# Editing an antibody Fv against a DUF192 protein

The target is a DUF192 domain-containing protein from Alphaproteobacteria, or possibly one domain of it.

Target sequence (residues carry no prefix): MEERDVTVVTDDGEQHRFTVEVASTPEQQRRGMMFRESLAPDRGMIFIYEEERVASFWMRNTYIPLDMIFVRADGTIARIAENTIPLSETPYSSLEPVTIVFEIAGGRAAELGIEEGDRLVL

Starting Fv (heavy chain H: and light chain L:, each numbered sequentially): VH: EVQLVESGAEVKKPGSSVKVSCKASGGIFSTMTITWVRQAPGQGLEWVGGFIIILGVVNYAQKFQGRVTITADESTSTAYMELTSLTSEDTAVYYCARLRYEDGELKIPWGQGTLVTVSS VL: DIQLTQSPSSLSASVGDRVTITCQASQDVGADVNWYQQKPGKAPNLLIYDASILQTGVPSRFRGSGSGTDFTFTISSLQPEDIATYYCQQIRNLVYTFGQGTRLEIK

Every structure and binding outcome below comes from computation rather than experiment.

## Trial 1

Problem: The starting design is the first baseline. What does H:Y101F, in CDR-H3, do to it?

Solution: Predicted affinity rises, and the edit is kept. Removing the hydroxyl costs a hydrogen bond to R31, but the ring still rests against R31, F35 and R36. The backbone now hydrogen-bonds to that of F35, and L:L94 gains contact with L87. The ring's fit apparently matters more than its polar tip.

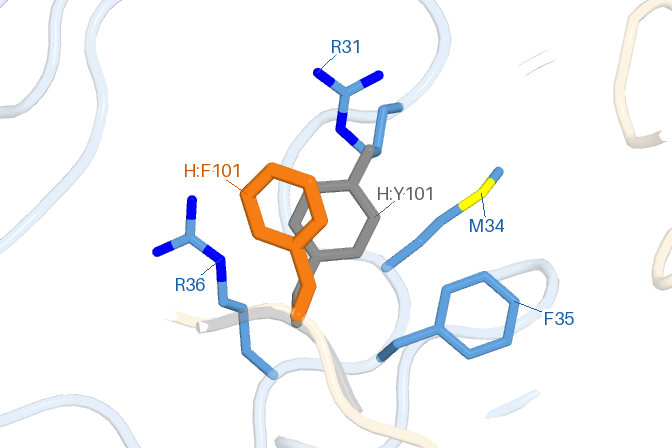
H:Y101F beside R31, M34, F35 and R36, with the old side chain gray, the new one orange and target residues blue. Throughout, dashed lines are the polar contacts of just the one model drawn; the text follows the consensus of the predictions, so the two can differ.

## Trial 2

Problem: How does H:M32Q, in CDR-H1, compare with the new baseline?

Solution: It lowers predicted affinity and is dropped. Methionine only grazes E37, yet the glutamine variant cannot be placed on the target with confidence. So faint a contact does not explain the loss; methionine may instead support its own loop.

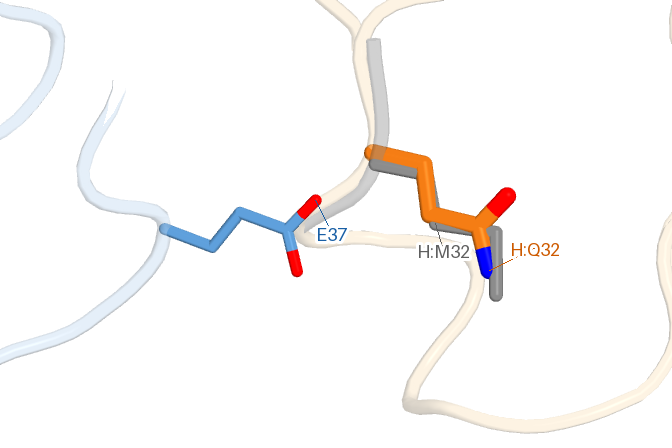
H:M32Q with target residue E37.

## Trial 3

Problem: What follows from H:T33W, one position further along CDR-H1?

Solution: Predicted affinity falls sharply, so threonine stays. It lightly brushes E37 and Y63, whereas tryptophan yields no reliable binding geometry. The large indole probably does not fit the available space.

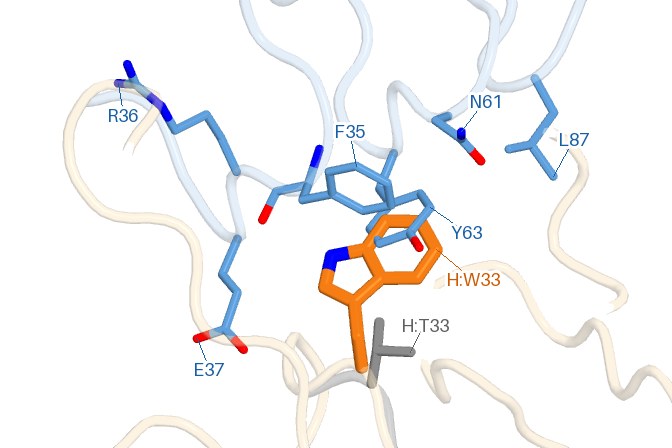
H:T33W, overlaid on the baseline's pose, with F35, R36, E37, N61, Y63 and L87.

## Trial 4

Problem: What is the joint effect of H:R100F and H:D103G in CDR-H3?

Solution: The pair raises predicted affinity, and both edits enter the baseline. Arginine lies against E37 without forming a salt bridge, and phenylalanine takes over that packing. Neither residue at H:103 touches the target consistently, while L:A31 loses contact with R30. The ring may suit the nonpolar stem of E37, or glycine may ease the loop's turn, but neither edit can be credited alone.

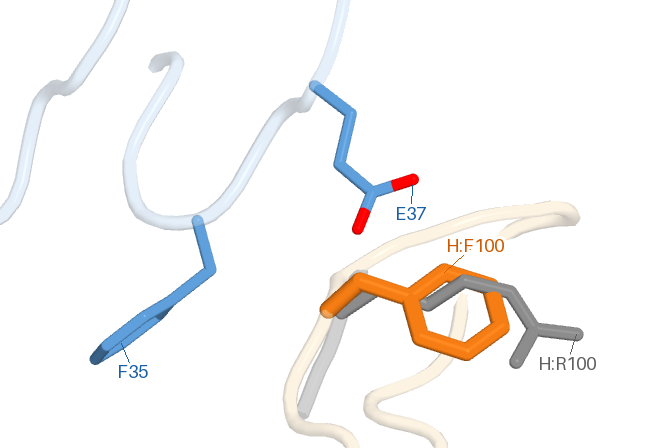
H:R100F with target residues F35 and E37.

## Trial 5

Problem: L:D50N replaces an acid in CDR-L2 with its amide. How does the design respond?

Solution: Predicted affinity falls steeply, and the edit is discarded. Aspartate forms salt bridges with R30 and R31, both in a target helix. With asparagine, the model finds no dependable pose. Since the side chains are nearly the same size, the missing charge is the likely cause.

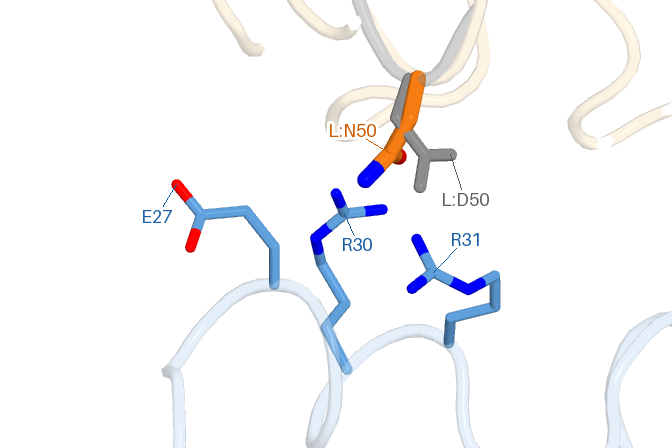
L:D50N, superposed on the baseline's pose, with E27, R30 and R31.

## Trial 6

Problem: What happens with L:Y96H in CDR-L3?

Solution: Predicted affinity rises, and histidine is carried forward. Tyrosine hydrogen-bonds to Y63, while the shorter histidine has no lasting target contact. The contacts do not account for the gain, though they suggest that this hydrogen bond is dispensable.

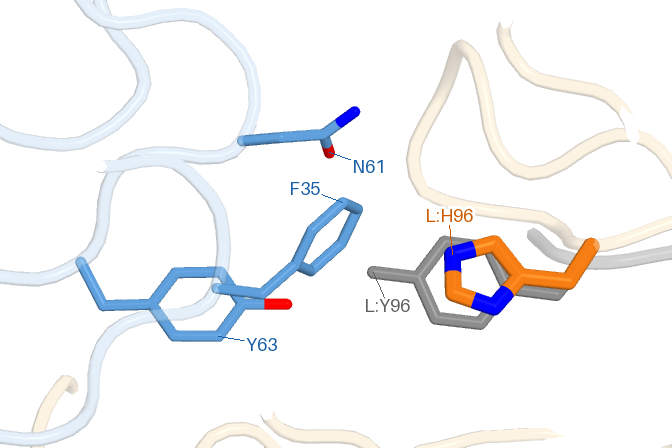
L:Y96H with F35, N61 and Y63.

## Trial 7

Problem: How does the baseline take H:L106G in CDR-H3?

Solution: The result is a large fall in predicted affinity, so leucine remains. It sits against F35, which also contacts H:L99, H:F101 and L:I91 in the baseline's hydrophobic cluster. The glycine variant has no trustworthy placement. Removing the side chain plausibly opens this cluster, loosens the loop, or both.

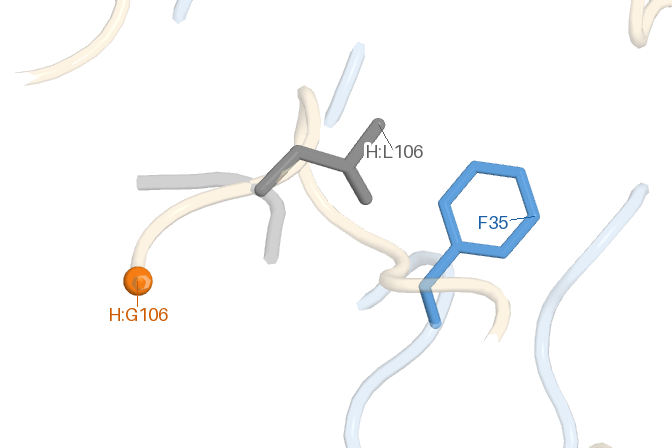
H:L106G, laid onto the baseline's pose, with F35.

## Trial 8

Problem: What comes of combining H:M32Y in CDR-H1 with H:L55K in CDR-H2?

Solution: Together they make predicted affinity fall a long way, and neither is kept. Tyrosine, like methionine, scarcely reaches E37. Leucine at H:55 covers Y63, P86 and L87, but lysine retains only P86, although H:I52 picks up L87. A charged side chain seems poorly matched to this nonpolar patch, but the edit at H:32 may share the blame.

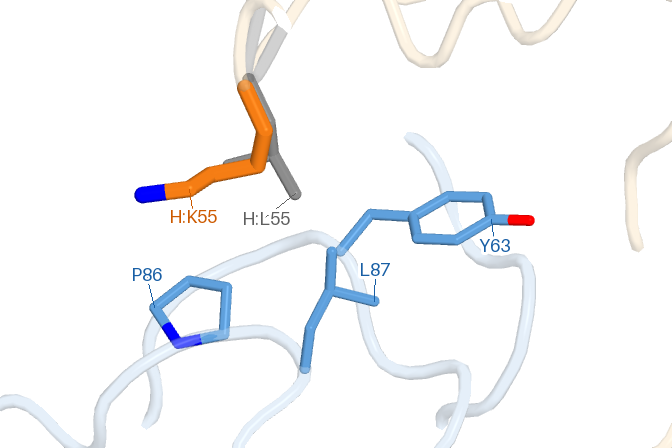
H:L55K with Y63, P86 and L87.

## Trial 9

Problem: What does an aromatic residue do in CDR-L2, through L:D50Y?

Solution: Predicted affinity falls heavily, and the baseline stands. The aspartate's salt bridge to R31 disappears, tyrosine makes no consistent target contact, and the binder shifts its pose. This fits the idea that the acid helps position the Fv, although the ring's bulk could also contribute.

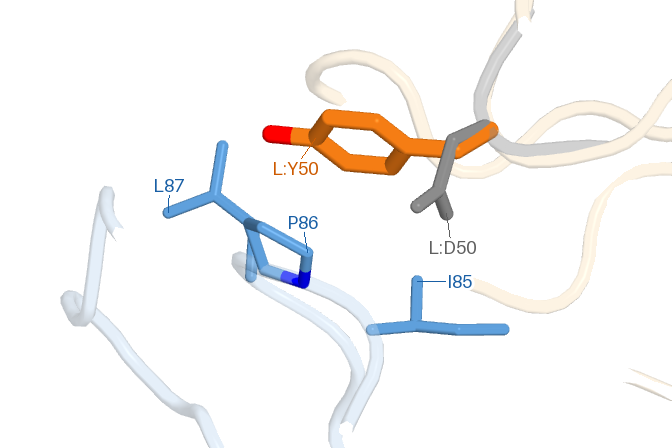
L:D50Y, with the old binder laid onto the new pose, and target residues I85, P86 and L87.

## Trial 10

Problem: How does L:G30D, in CDR-L1, fare?

Solution: With this edit predicted affinity rises, giving a new baseline. Glycine makes no steady contact, whereas aspartate lies against R30 and forms salt bridges with R30 and R60. Nearby, L:R92 trades a backbone hydrogen bond to R60 for a salt bridge with E89. The added acid appears to complement positive charge that the loop previously left unmatched.

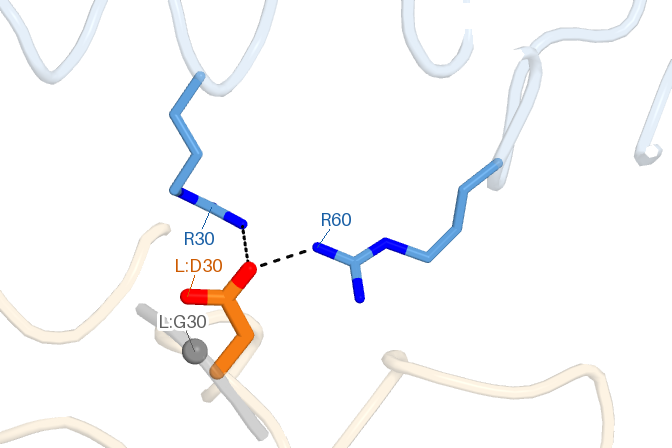
L:G30D with R30 and R60.

## Trial 11

Problem: H:G104D puts an aspartate into CDR-H3. What is the result?

Solution: Predicted affinity is essentially unchanged, and glycine is retained. Where glycine has no regular contact, aspartate touches M1 and hydrogen-bonds to Q28. Backbone hydrogen bonds also appear from H:T33 to E37 and from H:G103 to R36. However, packing is lost between H:F101 and R36, H:L106 and F35, and L:D30 and R30. The gains and losses seem to cancel.

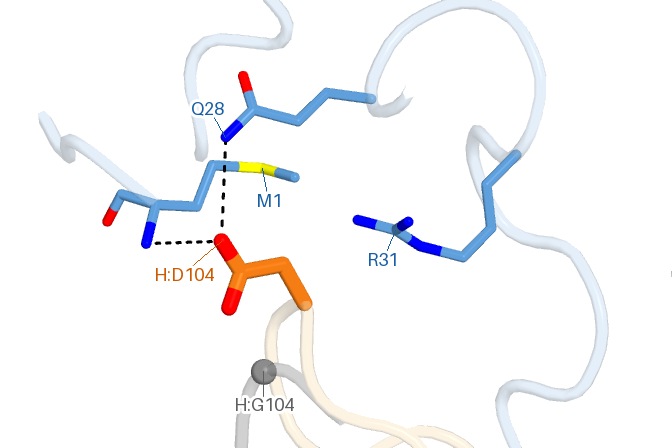
H:G104D with M1, Q28 and R31.

## Trial 12

Problem: What do H:I52V and H:L55M do together in CDR-H2?

Solution: Predicted affinity falls, and both edits are set aside. Valine preserves isoleucine's contact with Y63. Methionine keeps leucine's contacts with P86 and L87 but no longer reaches Y63. Thinner coverage of that ring may explain the loss, though the two edits cannot be separated. Both are hydrophobic swaps, so shape seems to matter here too.

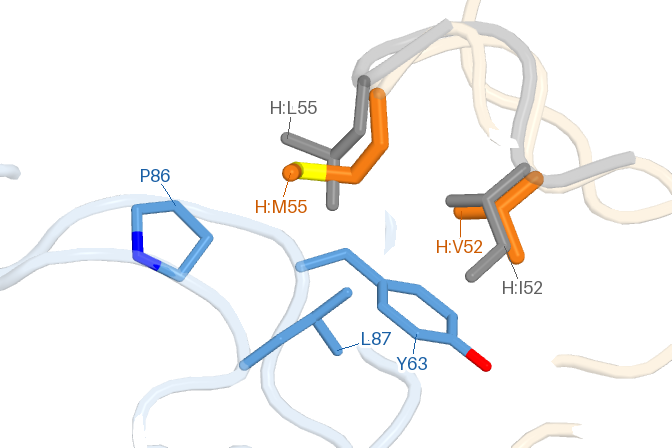
H:L55M and H:I52V with Y63, P86 and L87.

## Trial 13

Problem: What is the effect of L:N93S in CDR-L3?

Solution: Predicted affinity holds about level, so the baseline keeps asparagine. Neither side chain engages the target persistently, and a new contact between H:V57 and L87 brings no clear benefit. The position appears to tolerate either small polar residue.

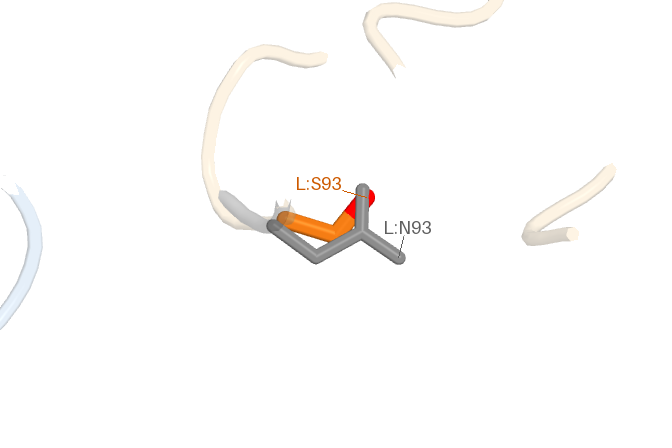
L:N93S, with no target residue close enough to be drawn.

## Trial 14

Problem: What about an aliphatic side chain in CDR-L2, with L:D50L?

Solution: Leucine makes predicted affinity fall, and it is not adopted. It packs against R31 but cannot reproduce aspartate's salt bridges with R30 and R31. L:D30 also loses its packing and salt bridge with R30. The remaining nonpolar contact may be why the fall is milder than with asparagine or tyrosine, but all three edits point to a preference for negative charge.

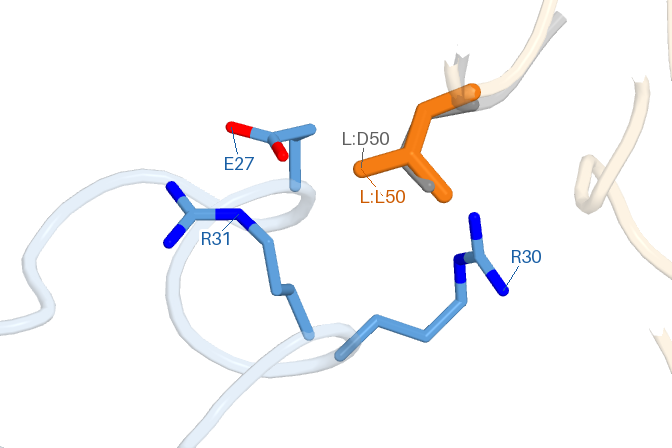
L:D50L with E27, R30 and R31.

## Trial 15

Problem: What happens when H:L55G is made in CDR-H2?

Solution: Predicted affinity falls markedly, and leucine stays. Its contacts with Y63, P86 and L87 all vanish. H:T33 and H:I54 now meet Y63, and H:I52 meets L87, without making up the loss. Salt bridges from L:D30 to R60 and from L:R92 to E89 also break. This single edit isolates the importance of H:L55 and suggests that it helps seat the whole Fv.

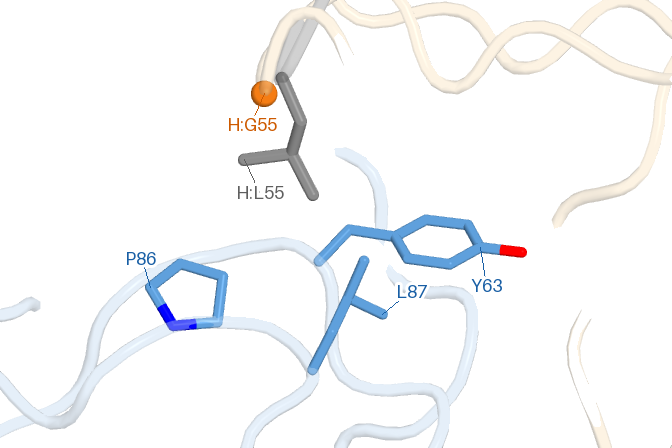
H:L55G with Y63, P86 and L87.

## Trial 16

Problem: How does L:D30Q, in CDR-L1, compare with the baseline?

Solution: A large fall in predicted affinity follows, and aspartate is retained. Its packing on R30 and salt bridges with R30 and R60 give way to a glancing contact with R30. L:R92 loses its salt bridge to E89, while gaining contact with W58 and a backbone hydrogen bond to R60. As both glycine and glutamine do worse than aspartate, charge is probably what this position contributes.

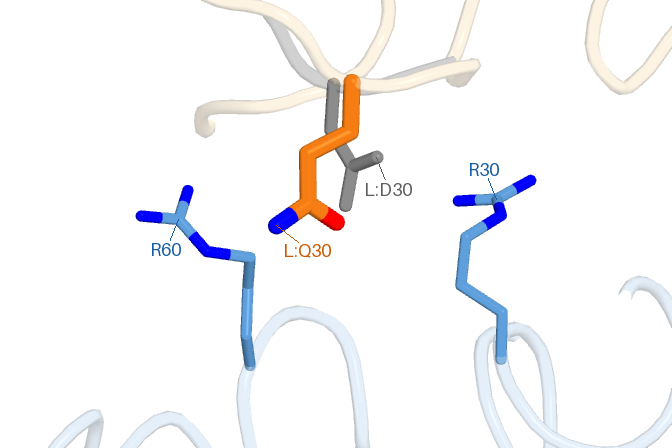
L:D30Q with R30 and R60.

## The resulting design

The best design is the baseline established in trial 10, carrying H:R100F, H:Y101F, H:D103G, L:G30D and L:Y96H. Its predicted affinity is far above that of the start, and its interface is modelled with confidence.

Final sequence: VH: EVQLVESGAEVKKPGSSVKVSCKASGGIFSTMTITWVRQAPGQGLEWVGGFIIILGVVNYAQKFQGRVTITADESTSTAYMELTSLTSEDTAVYYCARLFFEGGELKIPWGQGTLVTVSS VL: DIQLTQSPSSLSASVGDRVTITCQASQDVDADVNWYQQKPGKAPNLLIYDASILQTGVPSRFRGSGSGTDFTFTISSLQPEDIATYYCQQIRNLVHTFGQGTRLEIK

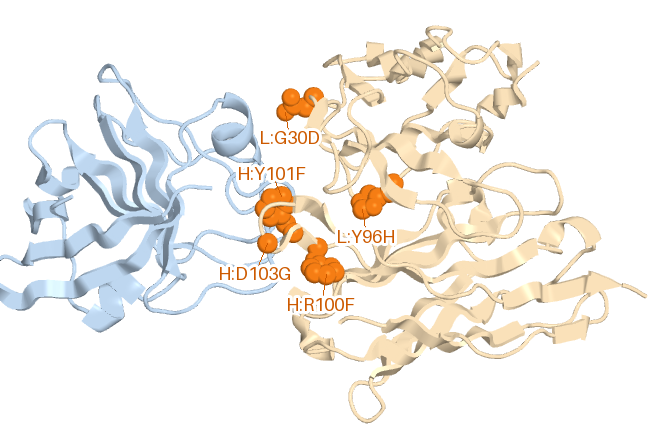
The whole final complex, with the target pale blue, the binder pale orange and side chains that differ from the start as orange spheres.

## What this target wants from a binder

The predictions favor acids facing the target's arginines. L:D50 pairs with R30 and R31, L:D30 with R30 and R60, and L:D32 with R30, though L:D32 is never varied. Every neutral alternative tried at L:30 or L:50 gives lower predicted affinity.

They also favor hydrophobic side chains on two patches. F35 is surrounded by H:L99, H:F101, H:L106 and L:I91, with phenylalanine preferred to tyrosine at H:101. The patch of Y63, P86 and L87 is best served, among the residues tried, by leucine at H:55, supported by H:I52 and L:L94.

Around these, H:R98 pairs with E37 and L:R92 with E89, although neither is tested by an edit. H:F100 also lies against E37, but is supported only in combination with H:G103. Histidine is favored over tyrosine at L:96, while the swaps at L:93 and H:104 make little difference.

The changes to avoid, on these predictions, are removing the light-chain acids, cutting H:L55 or H:L106 back to glycine, placing a bulky ring at H:33, and replacing H:M32 with glutamine.